Changing an antibody Fv against barstar

The target was bacterial barstar: MTNGSVPFKQVAIDASEIRDWPSFHAVFAKAFGFPDFYGRNMDAWIDSMTDLDDPSAGMSKVHSPPDGIVLVKVLNAKAFSKRCPEQYRALNDCSAFVNWRRLEQGSAPVLALSYHE

The starting Fv, numbered sequentially along each chain, was: VH: DVQLQESGPSLVKPSQTLSLTCSVTGDVKKVYGVSWIRKFPGNRLEYMGFVLFFGTTRYNPSLKSRISITRDTSKNQYYLDLNSVTTEDTATYYCANERGEYWGQGTLVTVSA VL: DIVLTQSPATLSVTPGNSVSLSCRASQSVGNYLHWYQQKSHESPRLLIKYASKSESGIPSRFSGSGSGTDFTLSINSVETEDFGMYFCQQVYEFPSTFGGGTKLEIK

Predicted complex (target, then binder):
Amino acid sequence: MTNGSVPFKQVAIDASEIRDWPSFHAVFAKAFGFPDFYGRNMDAWIDSMTDLDDPSAGMSKVHSPPDGIVLVKVLNAKAFSKRCPEQYRALNDCSAFVNWRRLEQGSAPVLALSYHE
Amino acid sequence: DVQLQESGPSLVKPSQTLSLTCSVTGDVKKVYGVSWIRKFPGNRLEYMGFVLFFGTTRYNPSLKSRISITRDTSKNQYYLDLNSVTTEDTATYYCANERGEYWGQGTLVTVSA
Amino acid sequence: DIVLTQSPATLSVTPGNSVSLSCRASQSVGNYLHWYQQKSHESPRLLIKYASKSESGIPSRFSGSGSGTDFTLSINSVETEDFGMYFCQQVYEFPSTFGGGTKLEIK
Repeated sequence: MTNGSVPFKQVAIDASEIRDWPSFHAVFAKAFGFPDFYGRNMDAWIDSMTDLDDPSAGMSKVHSPPDGIVLVKVLNAKAFSKRCPEQYRALNDCSAFVNWRRLEQGSAPVLALSYHE
Repeated sequence: DVQLQESGPSLVKPSQTLSLTCSVTGDVKKVYGVSWIRKFPGNRLEYMGFVLFFGTTRYNPSLKSRISITRDTSKNQYYLDLNSVTTEDTATYYCANERGEYWGQGTLVTVSA
Repeated sequence: DIVLTQSPATLSVTPGNSVSLSCRASQSVGNYLHWYQQKSHESPRLLIKYASKSESGIPSRFSGSGSGTDFTLSINSVETEDFGMYFCQQVYEFPSTFGGGTKLEIK
């Protein structure tokens, strides 16, 4: 962390392991530690991500610090975007939606995506 | 400006189901999910559970399978059902947004024969 | 469940004096602790988030400190409108839990 910077927590997503919707949700559920009741769809993904700053919700083992973000490092992103265009677009759109809904609630955004080839 | 308000019966008989509604009005976008909290006589607060915008729920294990929290987003209403109530369920029931920033005024529910 | 023990149960104070309210957790909750005020005939009001972050619109005489297991809510120069119940809440693990409360009353 740098002085005066936004605090953050990093999570690495190895997108080479994503081939379809079941593997997308399996990879994210493992990386974030989503509970067994995780619905394995993008609606559930959004619910799980929206309150990353509230550990007591029990929706994730990964949490943003107060007034901070979770930085999602997407590894092998170029190949992922070509192989799984639907999942790639959903990741982008739903991450933006999480942040937008938080802003509407008067909260700070919580997610940043970092794509790595 | 957002308002949450609880409504439902003030008296419920033992063994019946307590059913409450939380209505959200005003700046409804401020509410992503709703939690239900109750306050027993003697000022003890208990977190009962929540439902989020897309329907994800969690319930306090102390309530086991007696509790159900649901929502109707088209009406901006959230519902609490508590089955098989006893006099120990007598409390003031609150709904609040999931972050605890906005609370309803509370509704006293008495469980009595 | 994480138990929060608030002390004292009742605190009598003359307006203008300062007070500190204690909340102790049965295990570390980091800084994931909130404070609420509940006056007579009102719903709870969020005062402090994450141990020390004041909620918007809360008077500056309210401040929070502590981390881990020991937390303090401080009220400098108590006003007559401050009398009521104060609760701490851990937001570290599900289910979230509340302390038993401290009643702040006029001496």

Every structure and every effect on binding described here was computed, and none was measured.

The first design made the change heavy p.Glu98Arg in CDR-H3. The glutamate had hydrogen-bonded to barstar Gln105 but lay near the like charge of barstar Asp51. This design was a better predicted binder and became the parent sequence. The arginine formed salt bridges with barstar Asp51 and Asp54, so the gain probably came from turning repulsion into attraction at an acidic patch.

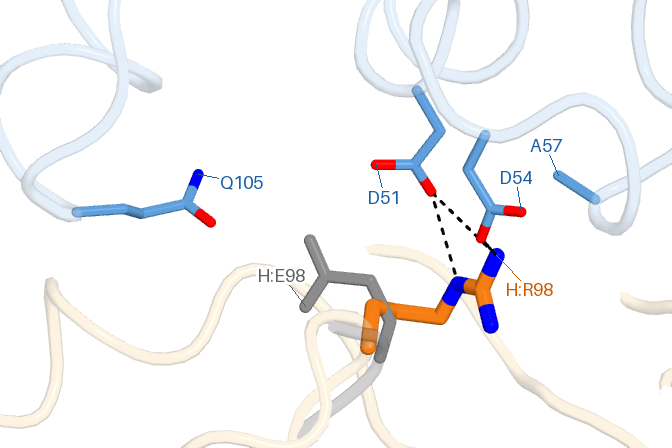
Heavy p.Glu98Arg near barstar Asp51, Asp54 and Gln105, with the old side chain gray, the new one orange and target residues blue. Dashes in these pictures mark polar contacts in a single prediction; the discussion ignores those that don't recur across predictions.

The next design combined heavy p.Leu52Phe, heavy p.Glu101Thr and light p.Tyr92Asn. Heavy Leu52, in CDR-H2, had packed against barstar Asp47, while heavy Glu101 grazed barstar Gln105 and light Tyr92 grazed barstar Pro55 and Ser56. The set was predicted to improve binding, and all three changes entered the parent sequence. Heavy Phe52 reached barstar Asp51 and Met59 as well as Asp47, whereas the other new residues made little or no contact. The larger ring may have filled the space better, though its contribution was not isolated.

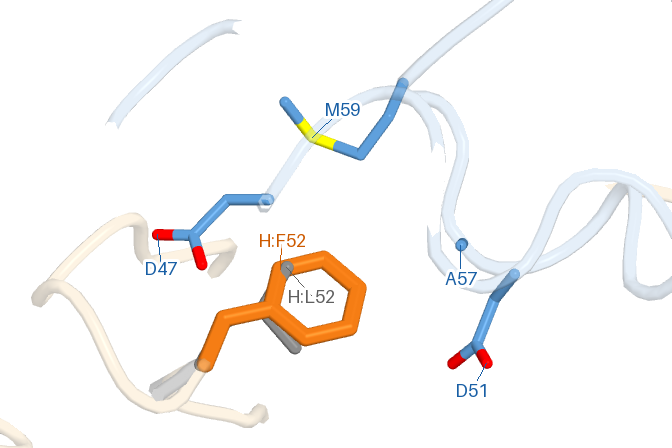
Heavy p.Leu52Phe with barstar Asp47, Asp51 and Met59.

Heavy p.Arg99Met was then tried with light p.Asn31Asp and p.Tyr50Glu. Heavy Arg99 had formed salt bridges with barstar Asp51 and Asp53. Light Tyr50 had hydrogen-bonded to barstar Asp53 and packed on Pro66, which light Asn31 only brushed. The result was a far poorer predicted binder. The salt bridges vanished, light Glu50 scarcely reached barstar Asp53, and light Asp31 had no steady contact. Removing a positive charge and adding negative ones probably suited this acidic surface badly.

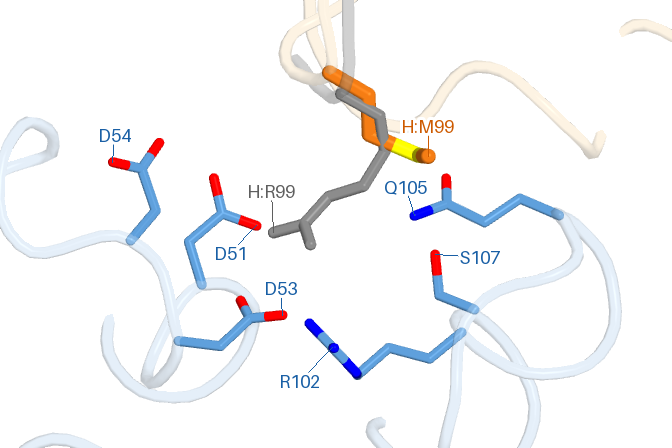
Heavy p.Arg99Met with barstar Asp51, Asp53 and Gln105.

Another design paired heavy p.Arg58Asn with light p.Glu93Ile. The arginine, in CDR-H2, had packed on barstar Phe37 and Met59 and hydrogen-bonded to the Gly58 backbone. The glutamate, in CDR-L3, had skimmed barstar Pro55 and Ser56. Predicted binding was about the same, and the parent sequence stayed. Heavy Asn58 still lay against barstar Phe37 and bonded to the Ala57 backbone instead, perhaps an adequate substitute.

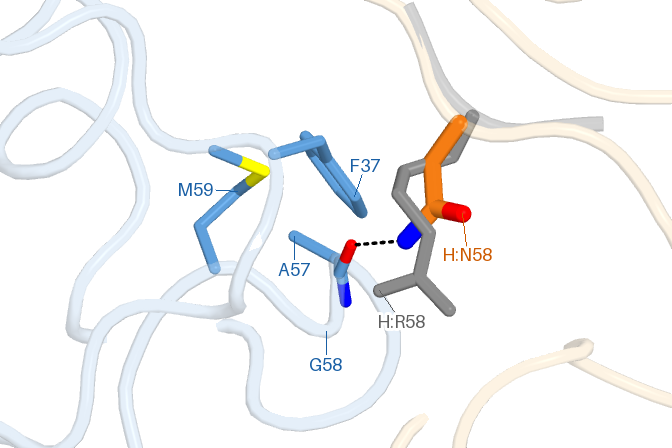
Heavy p.Arg58Asn with barstar Phe37, Ala57, Gly58 and Met59.

Light p.Glu93Ile was also combined with heavy p.Thr57Ser, where the threonine had only brushed barstar Phe37. The pair left predicted binding essentially unchanged and was not kept. Both new residues remained at the fringe of the interface, where side-chain identity probably mattered little.

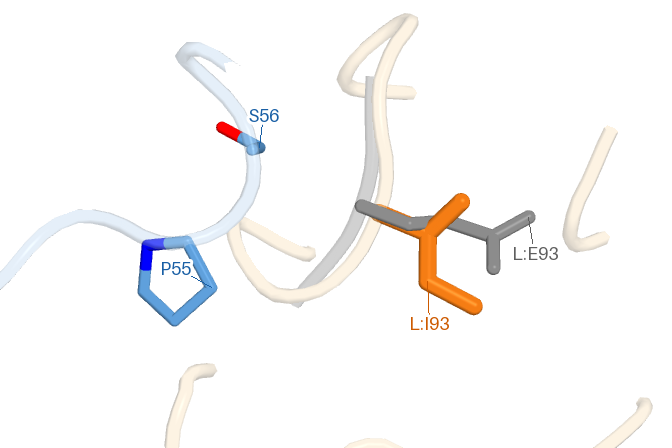
Light p.Glu93Ile beside barstar Pro55 and Ser56.

Next, light p.Glu93Ile accompanied heavy p.Gly100Leu, at a CDR-H3 position with no steady target contact. This design was predicted to bind about as well as the parent sequence, which was retained. The leucine found no lasting partner either, so its extra bulk apparently added nothing.

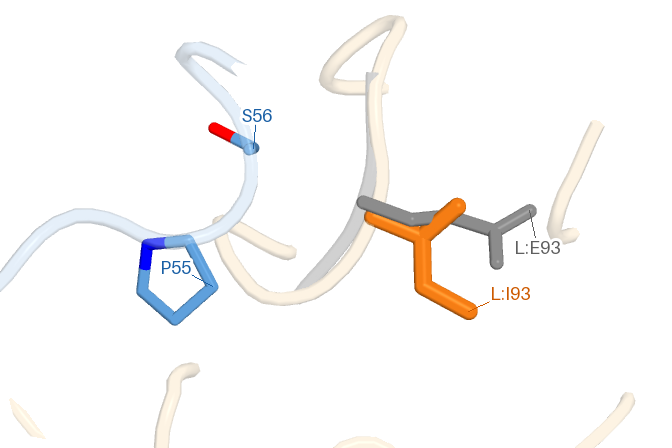
Light p.Glu93Ile, from the design containing heavy p.Gly100Leu, beside barstar Pro55 and Ser56.

Heavy p.Phe52Leu and p.Arg98Lys replaced the ring lying on barstar Asp47, Asp51 and Met59 and the arginine paired with barstar Asp51 and Asp54. Together they were predicted to impair binding and were dropped. Heavy Lys98 preserved the salt bridges, but heavy Leu52 touched only barstar Asp47, and heavy Tyr32 lost hydrogen bonds to barstar Asp51 and Gln105. Reduced packing was a plausible cause, although the lysine could have contributed.

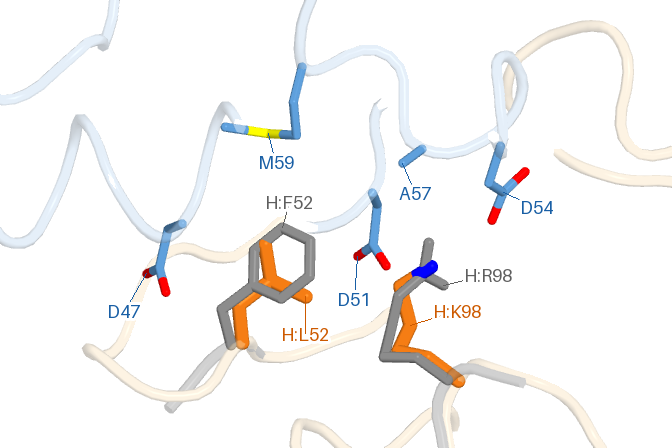
Heavy p.Phe52Leu and p.Arg98Lys with barstar Asp47, Asp51, Asp54 and Met59.

Light p.Glu93Leu, made alone, replaced the glutamate that skimmed barstar Pro55 and Ser56. It was neither a better nor a poorer predicted binder, and the parent sequence stood. The leucine made the same faint contacts, suggesting that neither charge nor hydrophobicity counted for much here.

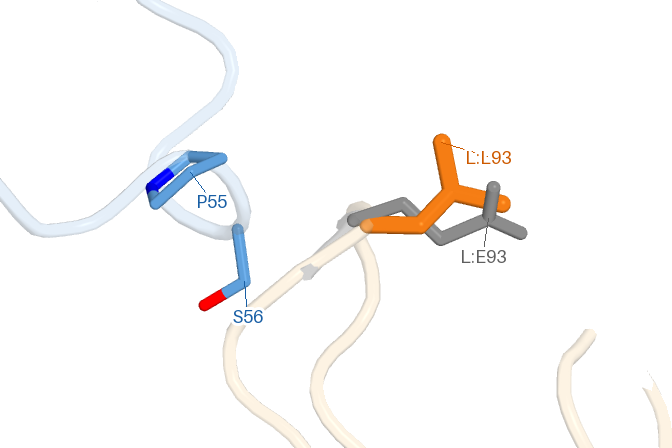
Light p.Glu93Leu beside barstar Pro55 and Ser56.

Heavy p.Gly55Val was paired with light p.Tyr50Phe. The glycine backbone had hydrogen-bonded to barstar Asp47, and the tyrosine to both the backbone and side chain of barstar Asp53. This pair was predicted to impair binding severely and was set aside. Heavy Val55 kept the backbone bond and added packing on barstar Asp43 and Ala44. Light Phe50 packed on barstar Asp53 and Pro66 but, lacking a hydroxyl, lost the hydrogen bonds. That loss, strain from replacing a loop glycine, or both could have been responsible.

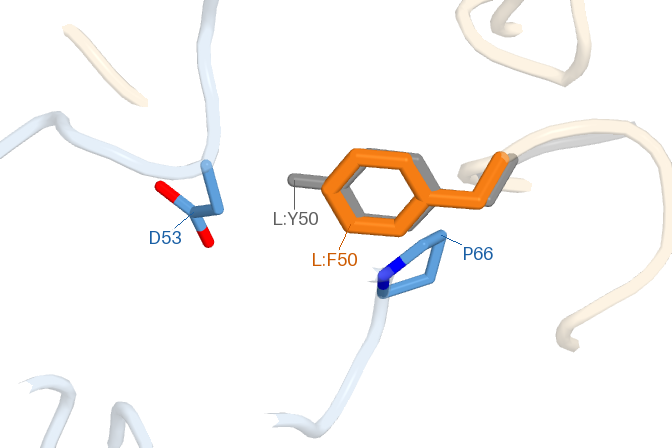
Light p.Tyr50Phe with barstar Asp53 and Pro66.

Light p.Phe94Trp enlarged a CDR-L3 ring that rested on barstar Ser56. Predicted binding hardly moved, so the phenylalanine stayed. The tryptophan rested on the same serine and gained no new partner, which may be why its size brought no benefit.

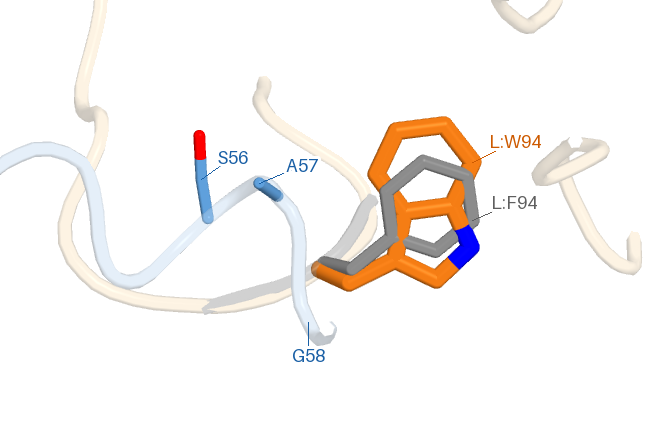
Light p.Phe94Trp near barstar Ser56, Ala57 and Gly58.

Heavy p.Arg98His altered only the residue bridging barstar Asp51 and Asp54. It gave a much poorer predicted binder, and the arginine was kept. Histidine, shorter and mostly uncharged at neutral pH, made only faint contact with barstar Asp51. Since both arginine and lysine had formed the salt bridges, the site seemed to need reach and positive charge.

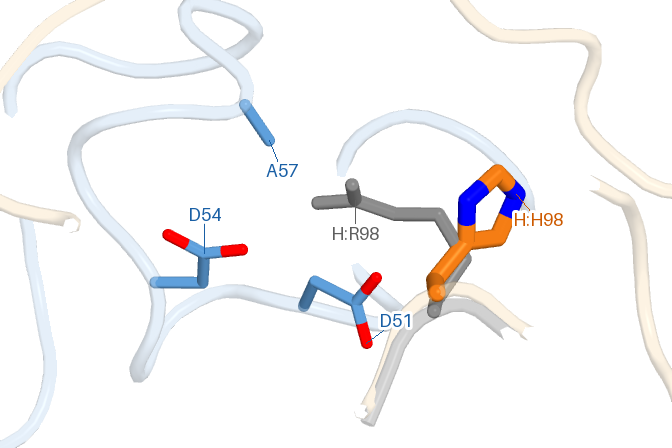
Heavy p.Arg98His with barstar Asp51 and Asp54.

Heavy p.Phe52Leu returned alongside heavy p.Arg58Lys, exchanging the ring on barstar Asp47, Asp51 and Met59 and the arginine that touched barstar Phe37, Gly58 and Met59. The design was a poorer predicted binder and went no further. The leucine again reached only barstar Asp47, while the lysine touched Phe37 without a backbone hydrogen bond. Both designs restoring heavy Leu52 had fared worse, which pointed toward phenylalanine there, though each carried another change.

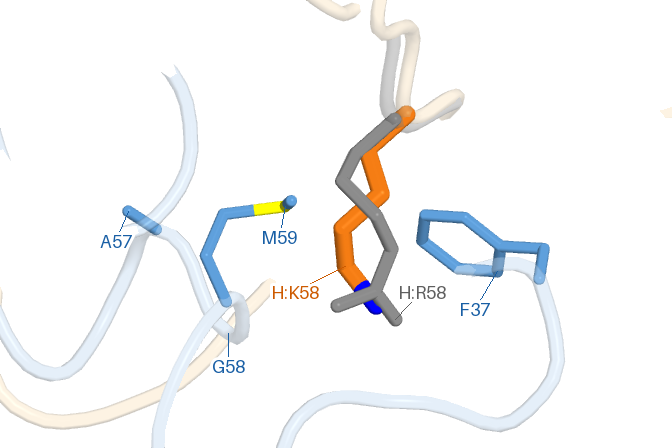
Heavy p.Arg58Lys with barstar Phe37, Gly58 and Met59.

Heavy p.Phe54Gly was then combined with heavy p.Thr57Ser. The phenylalanine had packed on barstar Asp43, Ile46, Asp47 and Phe97, while the threonine lay at the edge of barstar Phe37. The changes were predicted to improve binding, and both joined the parent sequence. Heavy Gly54 kept only the backbone hydrogen bond to barstar Asp47, while heavy Lys29 gained packing on barstar Trp100 and a backbone bond to Arg101. The serine had seemed neutral earlier, so the glycine was the likelier cause. It may have let the loops settle differently, but the contacts did not clearly explain the gain.

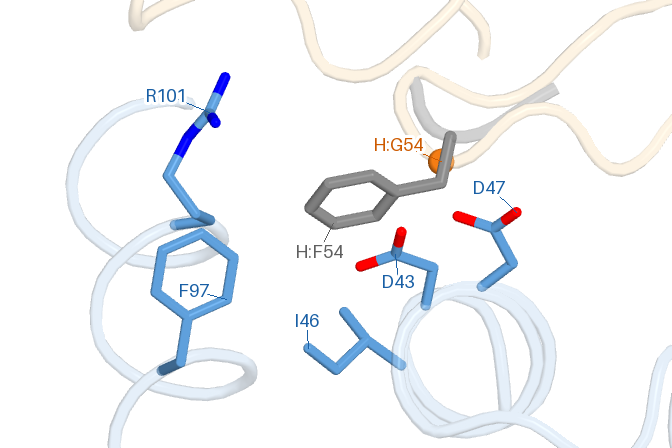
Heavy p.Phe54Gly with barstar Asp43, Ile46, Asp47 and Phe97.

On this parent sequence, heavy p.Lys30Arg replaced a CDR-H1 lysine that grazed barstar Glu104 and Gln105. It had no clear effect on predicted binding and was not adopted. The arginine was just as peripheral and carried the same charge, which probably explained the tie.

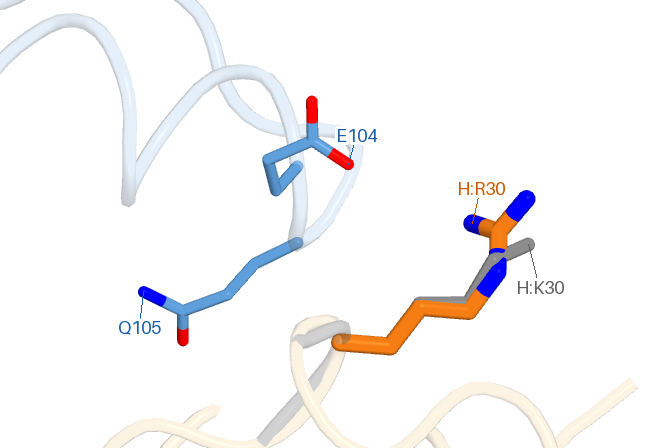
Heavy p.Lys30Arg beside barstar Glu104 and Gln105.

Heavy p.Phe52Lys came with light p.Lys53Arg and p.Glu93Ala. Heavy Phe52 now packed on barstar Asp47, Thr50, Asp51 and Met59, light Lys53 formed a salt bridge with barstar Asp67, and light Glu93 remained marginal. The combination was a far poorer predicted binder and was discarded. Yet heavy Lys52 gained hydrogen bonds and a salt bridge to barstar Asp51, and light Arg53 still paired with barstar Asp67. The cost of burying a charge in place of a ring may have outweighed those bonds, and heavy Lys29 also lost its hold on barstar Trp100 and Arg101. No single change could be blamed.

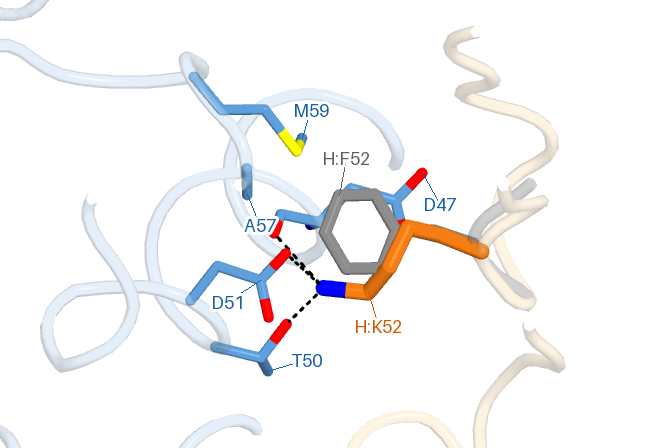
Heavy p.Phe52Lys with barstar Asp47, Thr50, Asp51 and Met59.

Heavy p.Arg58Tyr replaced the arginine that packed on barstar Phe37 and Gly58 and bonded to the Gly58 backbone. This change was predicted to impair binding and was rejected. The ring added packing on barstar Met59 but lost the hydrogen bond, and heavy Lys29 and Val31 lost their backbone bonds to barstar Arg101. A bond to the target backbone may matter at heavy position 58, since arginine and asparagine made one while lysine and tyrosine did not.

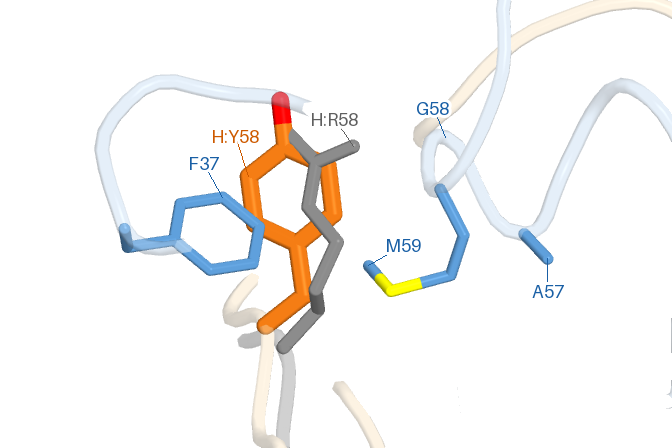
Heavy p.Arg58Tyr with barstar Phe37, Gly58 and Met59.

The best design carried heavy p.Leu52Phe, p.Phe54Gly, p.Thr57Ser, p.Glu98Arg and p.Glu101Thr with light p.Tyr92Asn. It had a confidently modelled interface and was a far better predicted binder than the starting Fv.

Its sequence was: VH: DVQLQESGPSLVKPSQTLSLTCSVTGDVKKVYGVSWIRKFPGNRLEYMGFVFFGGTSRYNPSLKSRISITRDTSKNQYYLDLNSVTTEDTATYYCANRRGTYWGQGTLVTVSA VL: DIVLTQSPATLSVTPGNSVSLSCRASQSVGNYLHWYQQKSHESPRLLIKYASKSESGIPSRFSGSGSGTDFTLSINSVETEDFGMYFCQQVNEFPSTFGGGTKLEIK

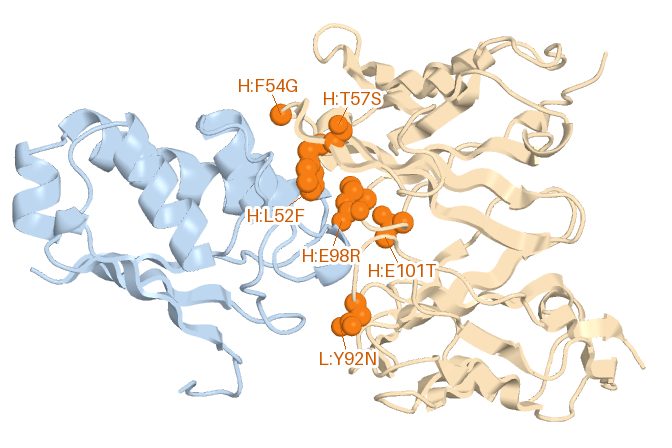
The final complex, with barstar pale blue, the Fv pale orange and side chains differing from the start as orange spheres.

Overall, the predictions favored long, positive side chains at heavy 98 and 99, facing barstar Asp51, Asp53 and Asp54. Around barstar Asp47, they favored phenylalanine at heavy 52 and glycines at heavy 54 and 55, whose backbones joined heavy Thr56 and Tyr32 in hydrogen-bonding to that aspartate. They also favored a hydrogen-bond donor at heavy 58 able to reach the backbone of barstar Ala57 or Gly58, and a tyrosine at light 50 for barstar Asp53. Apart from those at heavy 98 and 58, these preferences rested on combined changes and were less certain.

Heavy Lys29 and Val31 held barstar Arg101 through their backbones, and light Lys53 paired with barstar Asp67. The changes tried at heavy 30, 57 and 100 and light 93 and 94 showed no clear benefit of their own. The predictions argued against acidic or uncharged residues facing the aspartate patch, against lysine at heavy 52, and against trading hydrogen bonds for extra packing.